# Shaping an antibody interface against a Streptomyces barrel-like protein

The starting design was an antibody Fv modelled against an allene oxide cyclase barrel-like domain-containing protein from Streptomyces.

Target sequence: MDGSGPAPDDLLSLLDVSLHTEERGRIGVPLEDGAEPLVVAEGTVVSLGLTFRLGDAVDGLVFEEEHTRDGRVVDRTRTVLGGFRRGGPYEVWLPPRRLPIGRAHCGLYRVGGRLTDGSGRELARTGHRLRLVHVGATPPPRPTTPPRPAPPSRPAPLTRPAPGA

Starting design: VH: QVQLVQSGAEVKKPGASVKVSCKASGYTFTNYYMHWVRQAPGQGLEWMGYIDPDDGDTSYHQNFKDRVTMTRDTSISTAYMELSRLRSDDTAVYYCARHSRVIIRDGNNIIWGQGTTVTVSS VL: DIVMSQSPSSLSASVGDRVTITCKSSQSFSSNDDRELYIAWYQQKPGKSPKLLIYWIFFLESGVPDRFSGSGSGTDFTLTISSLQPEDFATYYCQQFYGQWTFGQGTKLEIK

Backbone model:
Amino acid sequence: MDGSGPAPDDLLSLLDVSLHTEERGRIGVPLEDGAEPLVVAEGTVVSLGLTFRLGDAVDGLVFEEEHTRDGRVVDRTRTVLGGFRRGGPYEVWLPPRRLPIGRAHCGLYRVGGRLTDGSGRELARTGHRLRLVHVGATPPPRPTTPPRPAPPSRPAPLTRPAPGA
Amino acid sequence: QVQLVQSGAEVKKPGASVKVSCKASGYTFTNYYMHWVRQAPGQGLEWMGYIDPDDGDTSYHQNFKDRVTMTRDTSISTAYMELSRLRSDDTAVYYCARHSRVIIRDGNNIIWGQGTTVTVSS
Amino acid sequence: DIVMSQSPSSLSASVGDRVTITCKSSQSFSSNDDRELYIAWYQQKPGKSPKLLIYWIFFLESGVPDRFSGSGSGTDFTLTISSLQPEDFATYYCQQFYGQWTFGQGTKLEIK
């Protein structure tokens, strides 16, 4: 059911996008055009927060995110947010991620996001820039164990999410 | 509101089977894995496995895989755990549980049933 | 299988004390592997279901007092109660919830 054009404007109202970190707390996500990039240190654990209101129930809300560096997509994620009744505001934080460590990973990223319903209809977009910086004294690497053989077959892939609410 | 309601307590003899039910409400049943965890008296929590209620696919802990069967009935939003060839050390409280992959600020990040006591005695 | 090892197995403390419980994972993940983040902490009182306190190492579940906090990285994770209250005497469990679930063996917190 891929219709031409976007969903009606009132189905989802995106009220806020924020980045949550333990060290700095909430960081507002600026508008993509003309905004200064969010500056975040390598190795920071971050969770993207989405605050939205719904004009009608949505059974399978999904957030898709892309990171682009030097014109190339370097990461894609798809997170099922779940079903929501009409109303809100709802505030949902994505699974936390640790930003990569190392000078090779530092630099400017363009981060794009899409909220879709269960049929794949686009309800909203996000966009911002992120500057990943090398901290003057790099924290010591976390302890690692020697590489191990690949684990046995995993349970059902985590691409089938466990949605909230 | 999100709720998991389990079947009542059971008393069984060694060698029998038990089937515990877990009825879900307040959310779309097929969108979440259902986990089963047990706790013997005075002991810790022991994960048994999960079922994907959408297609019925399962993953069992190796200690149970030859005795446990997890099923579901999507028409009544109910998951089941059946443990066969019961032994006295299977006496425990059995829980169903469901978790969310995202952080929900208002709670419901992991939901547990109230537990079902199964007693196995000769 | 991942093993989650809790320390201590039991602890006596007084109201007002700061209490720290640790949990170690037998499996280390690289710094670029988010699987280390799949850590939760529970409180359980006799006859009750486990109550979620901390999700994703750091994040406090709604309705949980802010005297509870979580920290950790790599293989080492910590639950802290900053000023112990009478209602905090219970058993506490850590959990890894990536894929198959693994629980620590528990820490019984008793009144001194």
């Amino acid at each position: 059911m891929d219709g031409s054009g976007p969903a009606p404007d009132d189905l989802l109202s995106l009220l806020d996008v924020s980045l949550h970190t333990e060290e700095r707390g909430r960081i507002g996500v600026p508008l993509e055009d003309g905004a200064e990039p969010l500056v975040v240190a390598e190795g920071t654990v971050v969770s993207l927060g989405l605050t939205f209101r719904l004009g009608d129930a949505v059974d399978g809300l999904v957030f898709e995110e892309e990171h682009t560096r030097d014109g190339r997509v370097v990461d894609r994620t798809r997170t099922v947010l779940g079903g929501f009744r009409r109303g809100g505001p709802y505030e949902v934080w994505l699974p936390p991620r640790r930003l990569p460590i190392g000078r090779a990973h530092c630099g400017l990223y363009r981060v794009g996001g899409r909220l879709t319903d269960g049929s794949g209809r686009e309800l909203a977009r996000t966009g911002h820039r992120l500057r990943l910086v090398h901290v003057g004294a790099t924290p010591p690497p976390r302890p690692t164990t020697p590489p191990r053989p690949a684990p046995p077959s995993r349970p059902a892939p985590l691409t089938r999410p466990a949605p909230g609410a | 509101q999100v709720q998991l309601v389990q079947s009542g307590a059971e008393v069984k003899k060694p060698g029998a089977s038990v089937k515990v039910s877990c009825k879900a409400s307040g959310y779309t049943f097929t969108n979440y894995y259902m986990h089963w965890v047990r706790q013997a008296p005075g002991q810790g929590l022991e994960w048994m496995g999960y079922i994907d209620p959408d297609d019925g696919d399962t993953s069992y802990h190796q200690n149970f895989k030859d005795r446990v069967t997890m099923t579901r009935d999507t028409s009544i939003s109910t998951a089941y755990m059946e443990l066969s060839r019961l032994r006295s050390d299977d006496t425990a409280v059995y829980y169903c549980a469901r978790h969310s992959r995202v952080i929900i600020r208002d709670g419901n990040n992991i939901i547990w049933g109230q537990g079902t006591t199964v007693t196995v005695s000769s | 299988d991942i093993v989650m090892s809790q320390s201590p197995s039991s602890l006596s403390a007084s109201v007002g004390d700061r209490v720290t419980i640790t949990c170690k994972s037998s499996q280390s993940f690289s710094s670029n592997d988010d699987r280390e983040l799949y850590i939760a902490w529970y409180q359980q009182k006799p006859g009750k279901s486990p109550k979620l306190l901390i999700y994703w190492i750091f994040f406090l579940e709604s309705g949980v007092p802010d005297r509870f906090s979580g920290s950790g990285s790599g293989t080492d994770f910590t639950l802290t109660i900053s000023s112990l209250q009478p209602e905090d005497f219970a058993t506490y469990y850590c959990q890894q919830f990536y894929g198959q679930w693994t629980f620590g063996q528990g820490t019984k917190l008793e009144i001194k």

All structures and binding changes here were computed, not measured in a laboratory. H: and L: mark the binder's heavy and light chains, and target residues have no prefix. Numbering is sequential along each chain, not by an antibody scheme.

CDR-H3 lay along the target's E91–P96 stretch, where H:I103 formed a backbone hydrogen bond with W93. The aromatic residues L:W56 and L:F59 together covered W93, P95 and P96. Acidic side chains in CDR-L1 and CDR-H2 paired with R98, R142 and R160.

## 1. H:Y50F/H:I103V

H:Y50 grazed P155 and A156, while H:I103 rested against W93 and P96. In predicted binding, H:Y50F/H:I103V was neither a gain nor a loss, and the starting design stayed.

H:F50 had no steady contact. The shorter H:V103 lost P96 but kept the packing and backbone bond with W93, which may have mattered more.

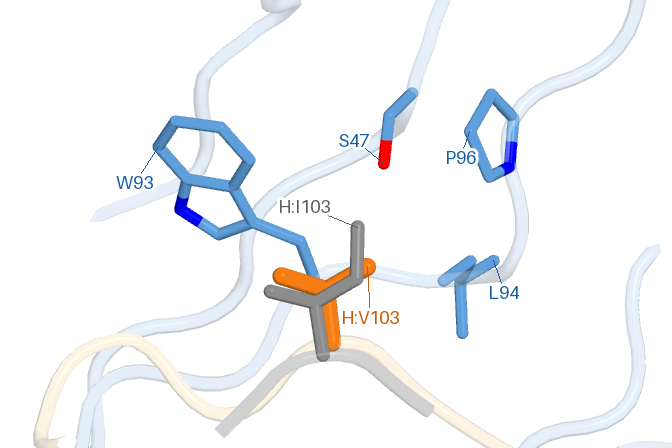
H:I103V near W93 and P96, with the old side chain gray, the new one orange and target residues blue. These views use one predicted model apiece and draw its polar contacts as dashes; the text counts only contacts that most of the models share.

## 2. H:Y33F

This swap removed the hydroxyl from H:Y33, which touched A156. The H:Y33F form was predicted to grip about as tightly as the start and was set aside.

The ring now met R160 and P163. Lost light-chain contacts with V45 and L158 may have offset any benefit.

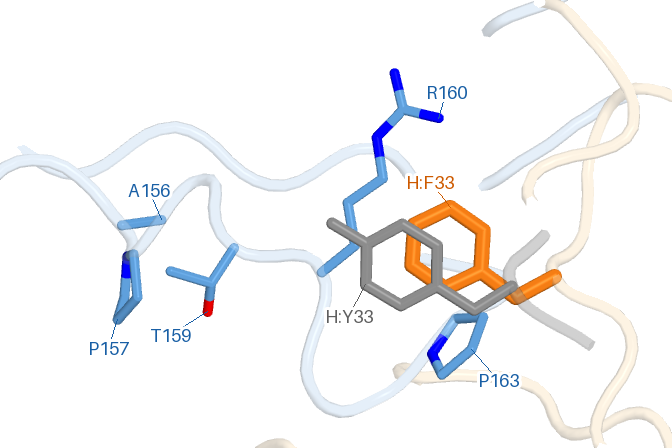
H:Y33F with A156, R160 and P163.

## 3. L:F58K/L:Q100V

L:F58 lay against E22 and V45, and L:Q100 had no steady partner. The variant's computed affinity roughly matched the start, so neither swap was kept.

L:K58 retained only E22, L:V100 found no partner, and H:V102 gained L81. A ring at L:58 was apparently dispensable.

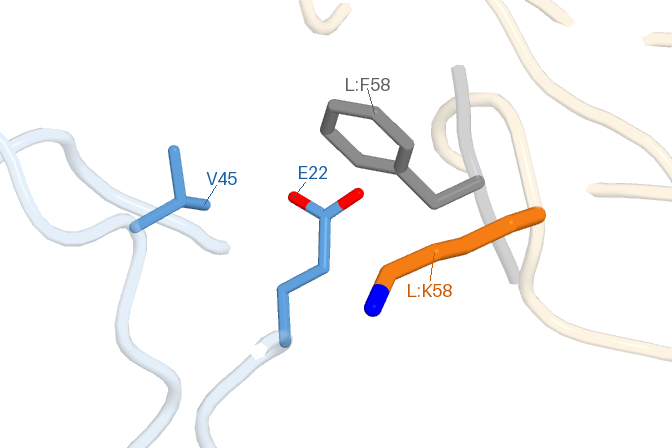
L:F58K beside E22 and V45.

## 4. H:I103M/L:F59L

Both original residues touched W93 and P96. In modelled binding, H:I103M/L:F59L came out about level with the start, which was retained.

Both replacements kept W93 and released P96, and the backbone bond survived. This suggested that W93 could accept several hydrophobic shapes.

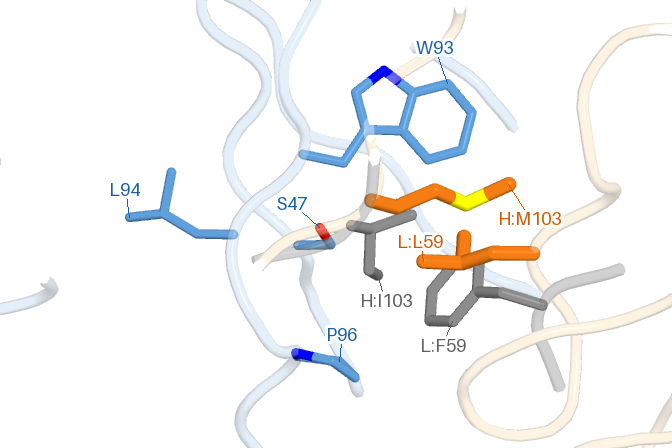
H:I103M/L:F59L around W93 and P96.

## 5. H:N31R/H:Y32A

Neither of these CDR-H1 residues had a steady target contact. The H:N31R/H:Y32A form was predicted to grip far less tightly than the start and was dropped.

It could not be placed reliably on the target, and the original contacts did not explain the loss. Added positive charge near an arginine-rich target, or removal of a ring supporting the loop, might have contributed.

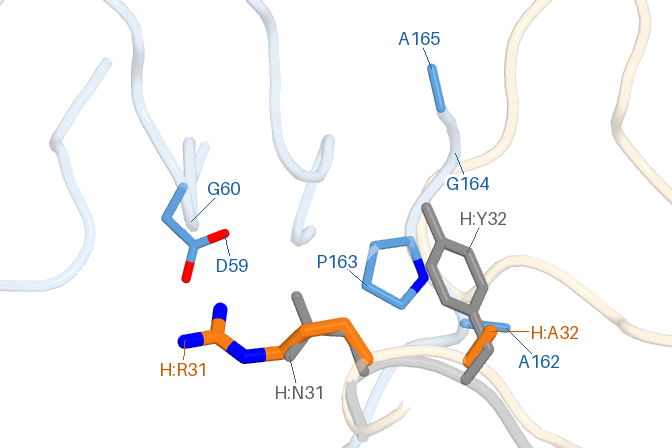
H:N31R/H:Y32A laid onto the starting pose, near D59, A162 and P163.

## 6. H:Y32I/H:R101M

H:Y32 lacked a steady partner, and H:R101 only brushed P95. Expected affinity for this variant was about that of the start, which remained the best design so far.

H:I32 reached T159 and H:M101 reached A156, while contacts with D59 and L158 disappeared elsewhere. The changes may have cancelled out.

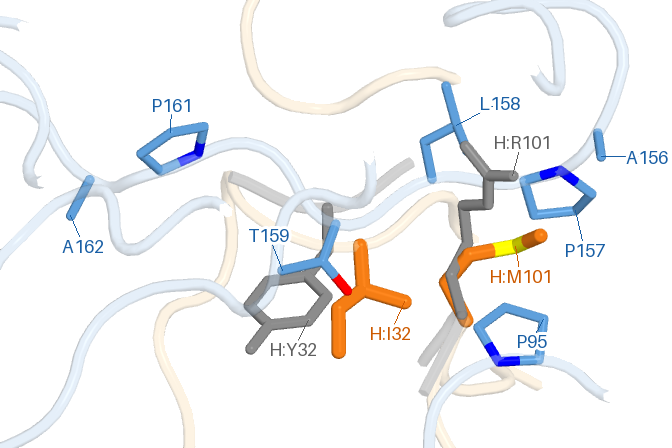
H:Y32I/H:R101M with P95, A156 and T159.

## 7. H:T28D/H:R105K

H:T28 hydrogen-bonded to D59, and H:R105 lay against W93 and E91, forming a salt bridge with the latter. For predicted binding, the pair was neither a gain nor a loss and was not kept.

H:D28 put a negative charge near D59. H:K105 lacked the salt bridge but kept the packing and made a backbone bond with E91, so the charge pair seemed optional.

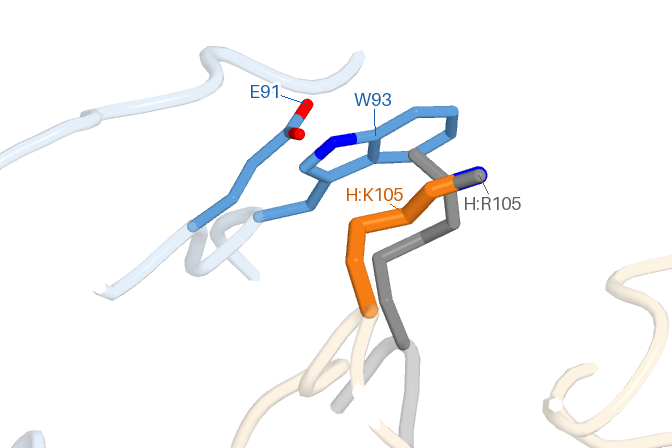
H:R105K beside E91 and W93.

## 8. L:W56Q/L:F58Y

L:W56 covered P95 and P96, and L:F58 touched E22 and V45. The L:W56Q/L:F58Y form had a far weaker modelled grip than the start and was discarded.

No dependable binding arrangement emerged. Aromatic faces pack well against proline rings, and L:58 had tolerated lysine, so losing tryptophan was the likelier cause, though this trial did not isolate it.

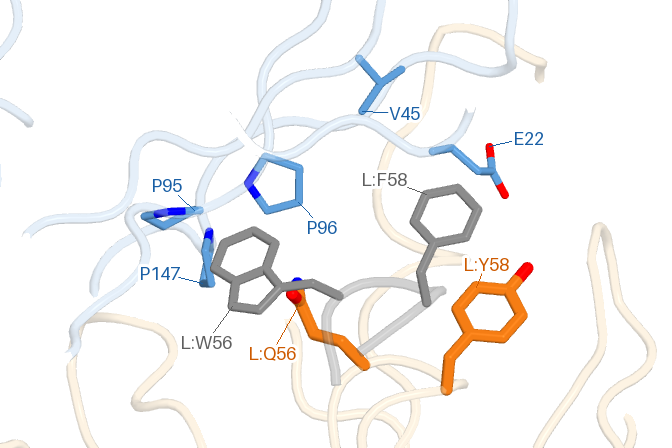
L:W56Q/L:F58Y with E22, V45, P95 and P96.

## 9. H:R101F/L:S31V

H:R101 grazed P95, as L:S31 did R98 and I101. The variant's predicted affinity increased over the start, and it became the best design so far.

H:F101 met P95, L158 and T159, while L:V31 settled against I101, a natural hydrophobic pairing. In the shifted pose, L:N32 hydrogen-bonded to the backbone of I101 and H:Y32 reached T159. The closer fit around I101 may have helped, but neither swap could be credited alone.

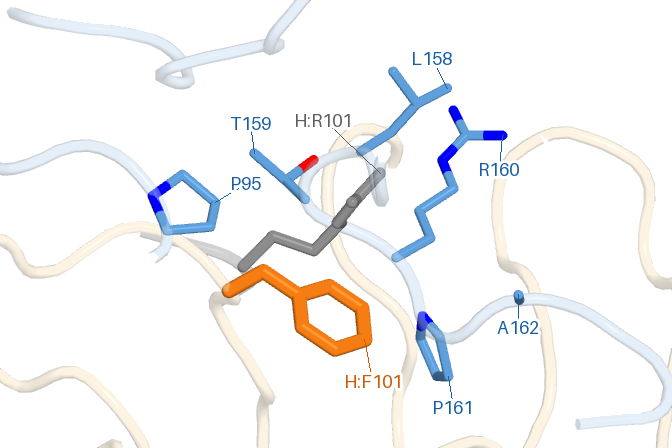
H:R101F with P95, L158 and T159.

## 10. H:Y33F/H:D54W

H:Y33 now skimmed R160 and P161, while H:D54 lay against R160 in a salt bridge. In computed binding, H:Y33F/H:D54W was a step backward from the trial 9 design, which stayed.

H:F33 had no steady contact, and H:W54 touched R160 without pairing with its charge. Since H:Y33F alone had been neutral in the starting design, the missing salt bridge was the likelier explanation.

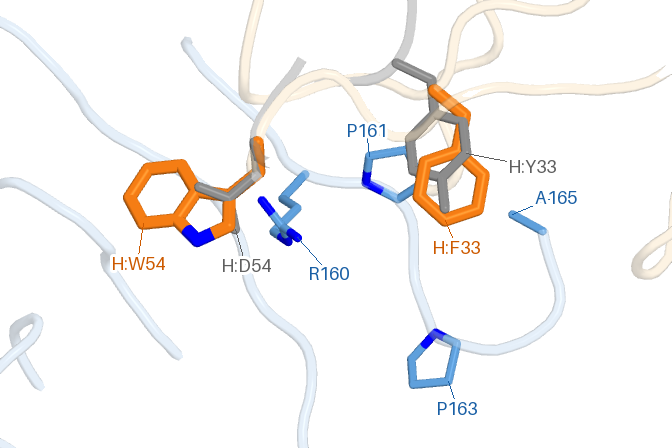
H:Y33F/H:D54W near R160 and P161.

## 11. H:F101D/L:E36D

H:F101 contacted P95, L158 and T159, and L:E36 formed salt bridges with R98 and R142. The H:F101D/L:E36D form was predicted to grip more tightly than the trial 9 design, and both swaps were carried forward.

H:D101 only brushed P95, and L:D36 kept just the R98 bridge, so the contacts did not explain the gain. An extra negative charge may have suited the arginine-rich surroundings, but the two swaps were not separated.

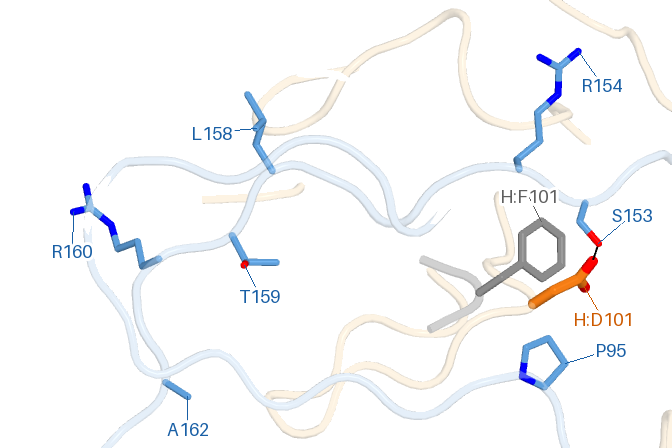
H:F101D with P95, R154, L158 and R160.

## 12. H:I104M

H:I104 made only glancing contact with E91. In predicted binding, H:I104M was an improvement over the trial 11 design and was kept.

The pose shifted, and H:M104 lay against V92. Here the gain belonged to a single swap. Methionine's flexible, unbranched chain probably fitted this hydrophobic spot more comfortably than isoleucine did.

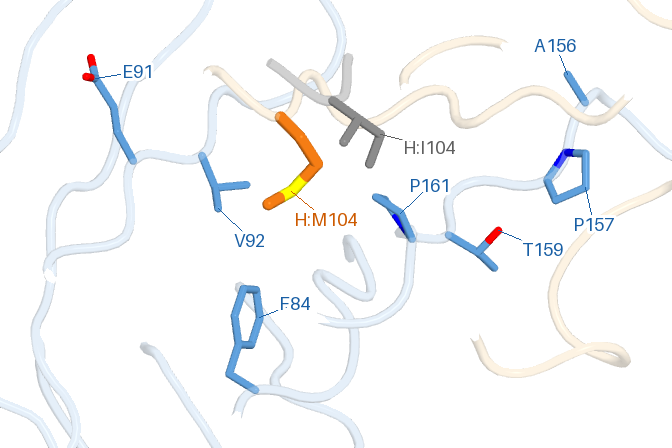
H:I104M near F84, E91 and V92.

## 13. H:Y27F

H:Y27 had no steady contact with the target. Computed affinity for H:Y27F about matched the trial 12 design, which stayed in place.

Phenylalanine found no partner either, suggesting that the hydroxyl mattered little to the interface.

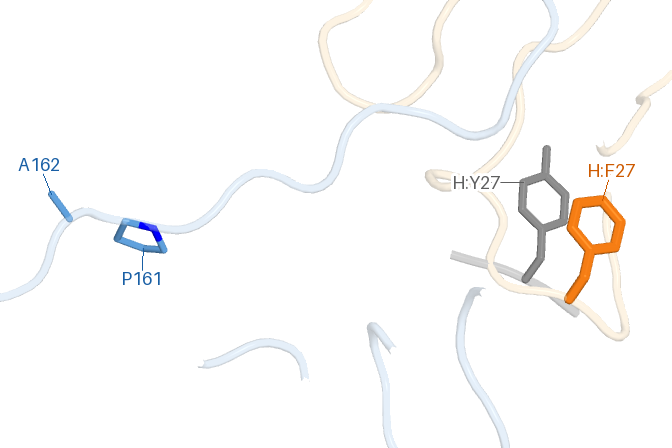
H:Y27F with P161 and A162.

## 14. H:Y32N/H:Y33R

By now H:Y32 rested on R160 and P161, and H:Y33 both packed against R154 and hydrogen-bonded to it. The H:Y32N/H:Y33R form was expected to grip less tightly than the best design so far and was dropped.

Neither new residue held a steady contact, and CDR-H3 lost some packing at P95 and L81, although H:R105 gained a salt bridge with E91. Removing the rings, or bringing positive charge toward R154, could account for the decline.

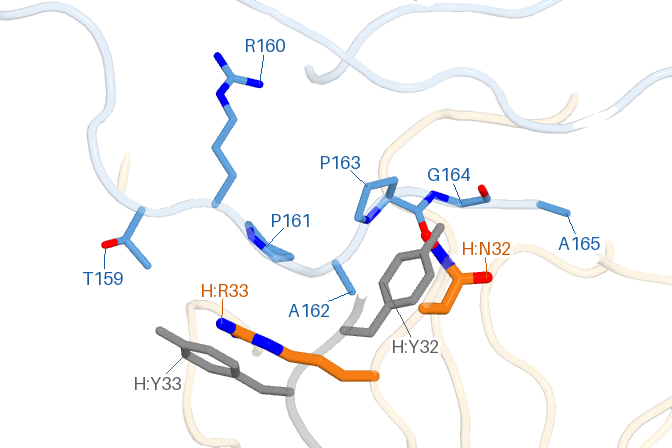
H:Y32N/H:Y33R near T159, R160 and P161.

## 15. L:W56I

L:W56 still covered P95 and P96. With L:W56I, predicted affinity fell far below the best design so far, and tryptophan was retained.

The variant had no reliable placement on the target. As with glutamine in trial 8, a smaller side chain apparently could not replace the broad ring, even though this one was hydrophobic.

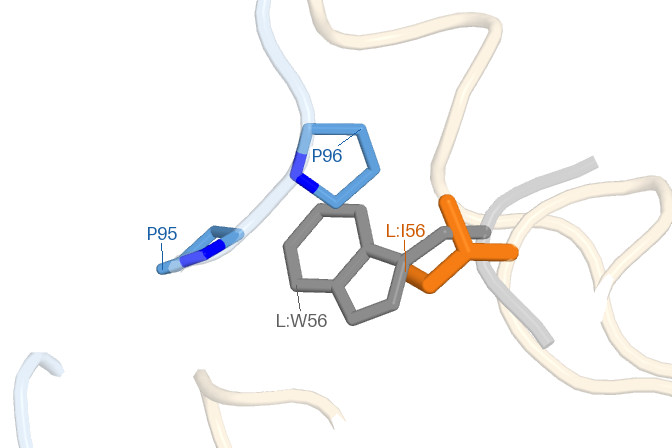
L:W56I beside P95 and P96.

## 16. H:V102A/H:M104I

H:V102 touched L81 and P95, and H:M104 touched V92. In modelled binding, H:V102A/H:M104I was a step backward from the best design so far and was not adopted.

H:A102 kept L81, but it and H:D101 both lost their packing against P95. H:I104 still reached V92. Reversing the favorable swap of trial 12 may have been enough to cause the decline, so alanine's share remained unclear.

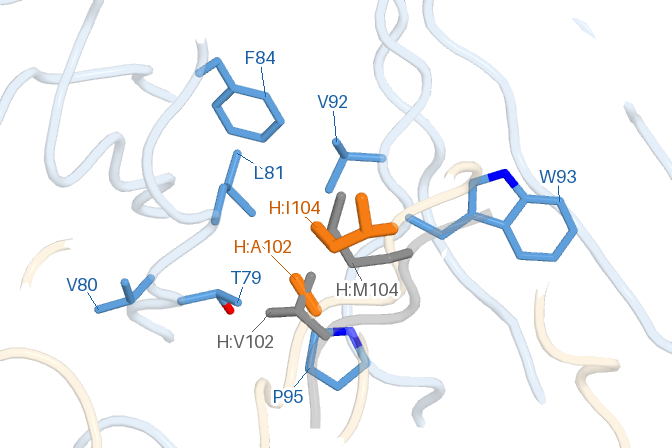
H:V102A/H:M104I with L81, V92 and P95.

## The best design and what the target favored

The best design overall came from trial 12. It carried H:R101D/H:I104M/L:S31V/L:E36D and was predicted to bind far better than the start, with a confidently modelled interface.

Final design: VH: QVQLVQSGAEVKKPGASVKVSCKASGYTFTNYYMHWVRQAPGQGLEWMGYIDPDDGDTSYHQNFKDRVTMTRDTSISTAYMELSRLRSDDTAVYYCARHSDVIMRDGNNIIWGQGTTVTVSS VL: DIVMSQSPSSLSASVGDRVTITCKSSQSFSVNDDRDLYIAWYQQKPGKSPKLLIYWIFFLESGVPDRFSGSGSGTDFTLTISSLQPEDFATYYCQQFYGQWTFGQGTKLEIK

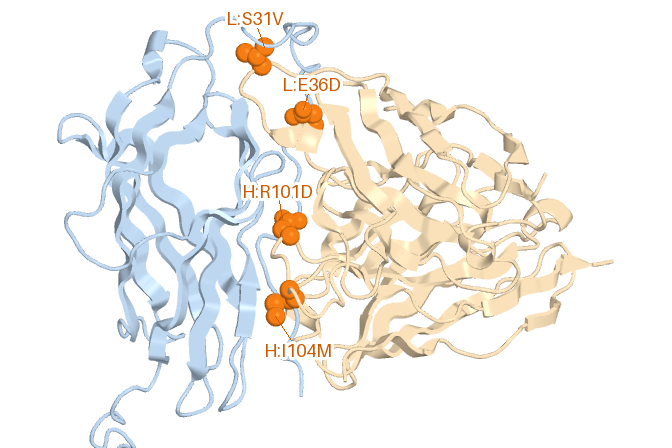
The whole final complex, with the target pale blue, the binder pale orange and side chains that differ from the start as orange spheres.

The predictions favored a hydrophobic center over E91–P96. It combined tryptophan at L:56 against the prolines, methionine at H:104 against V92, and valine at H:102 against L81 and P95. H:103 and H:105 supplied backbone bonds and, like L:59, tolerated similar side chains.

Around that center, the favored design met arginines with acids, pairing L:D36 with R98 and H:D52 with R154. Tyrosines at H:32 and H:33 lay against the R154–P161 stretch. Valine at L:31 and aspartates at H:101 and L:36 were favored too, though only tested within paired swaps.

The predictions argued most clearly against replacing L:W56. With less certainty about individual causes, they also discouraged removing the acid at H:54, shrinking the hydrophobic residues at H:102 and H:104 together, and adding arginine to CDR-H1 while stripping away its contacting rings.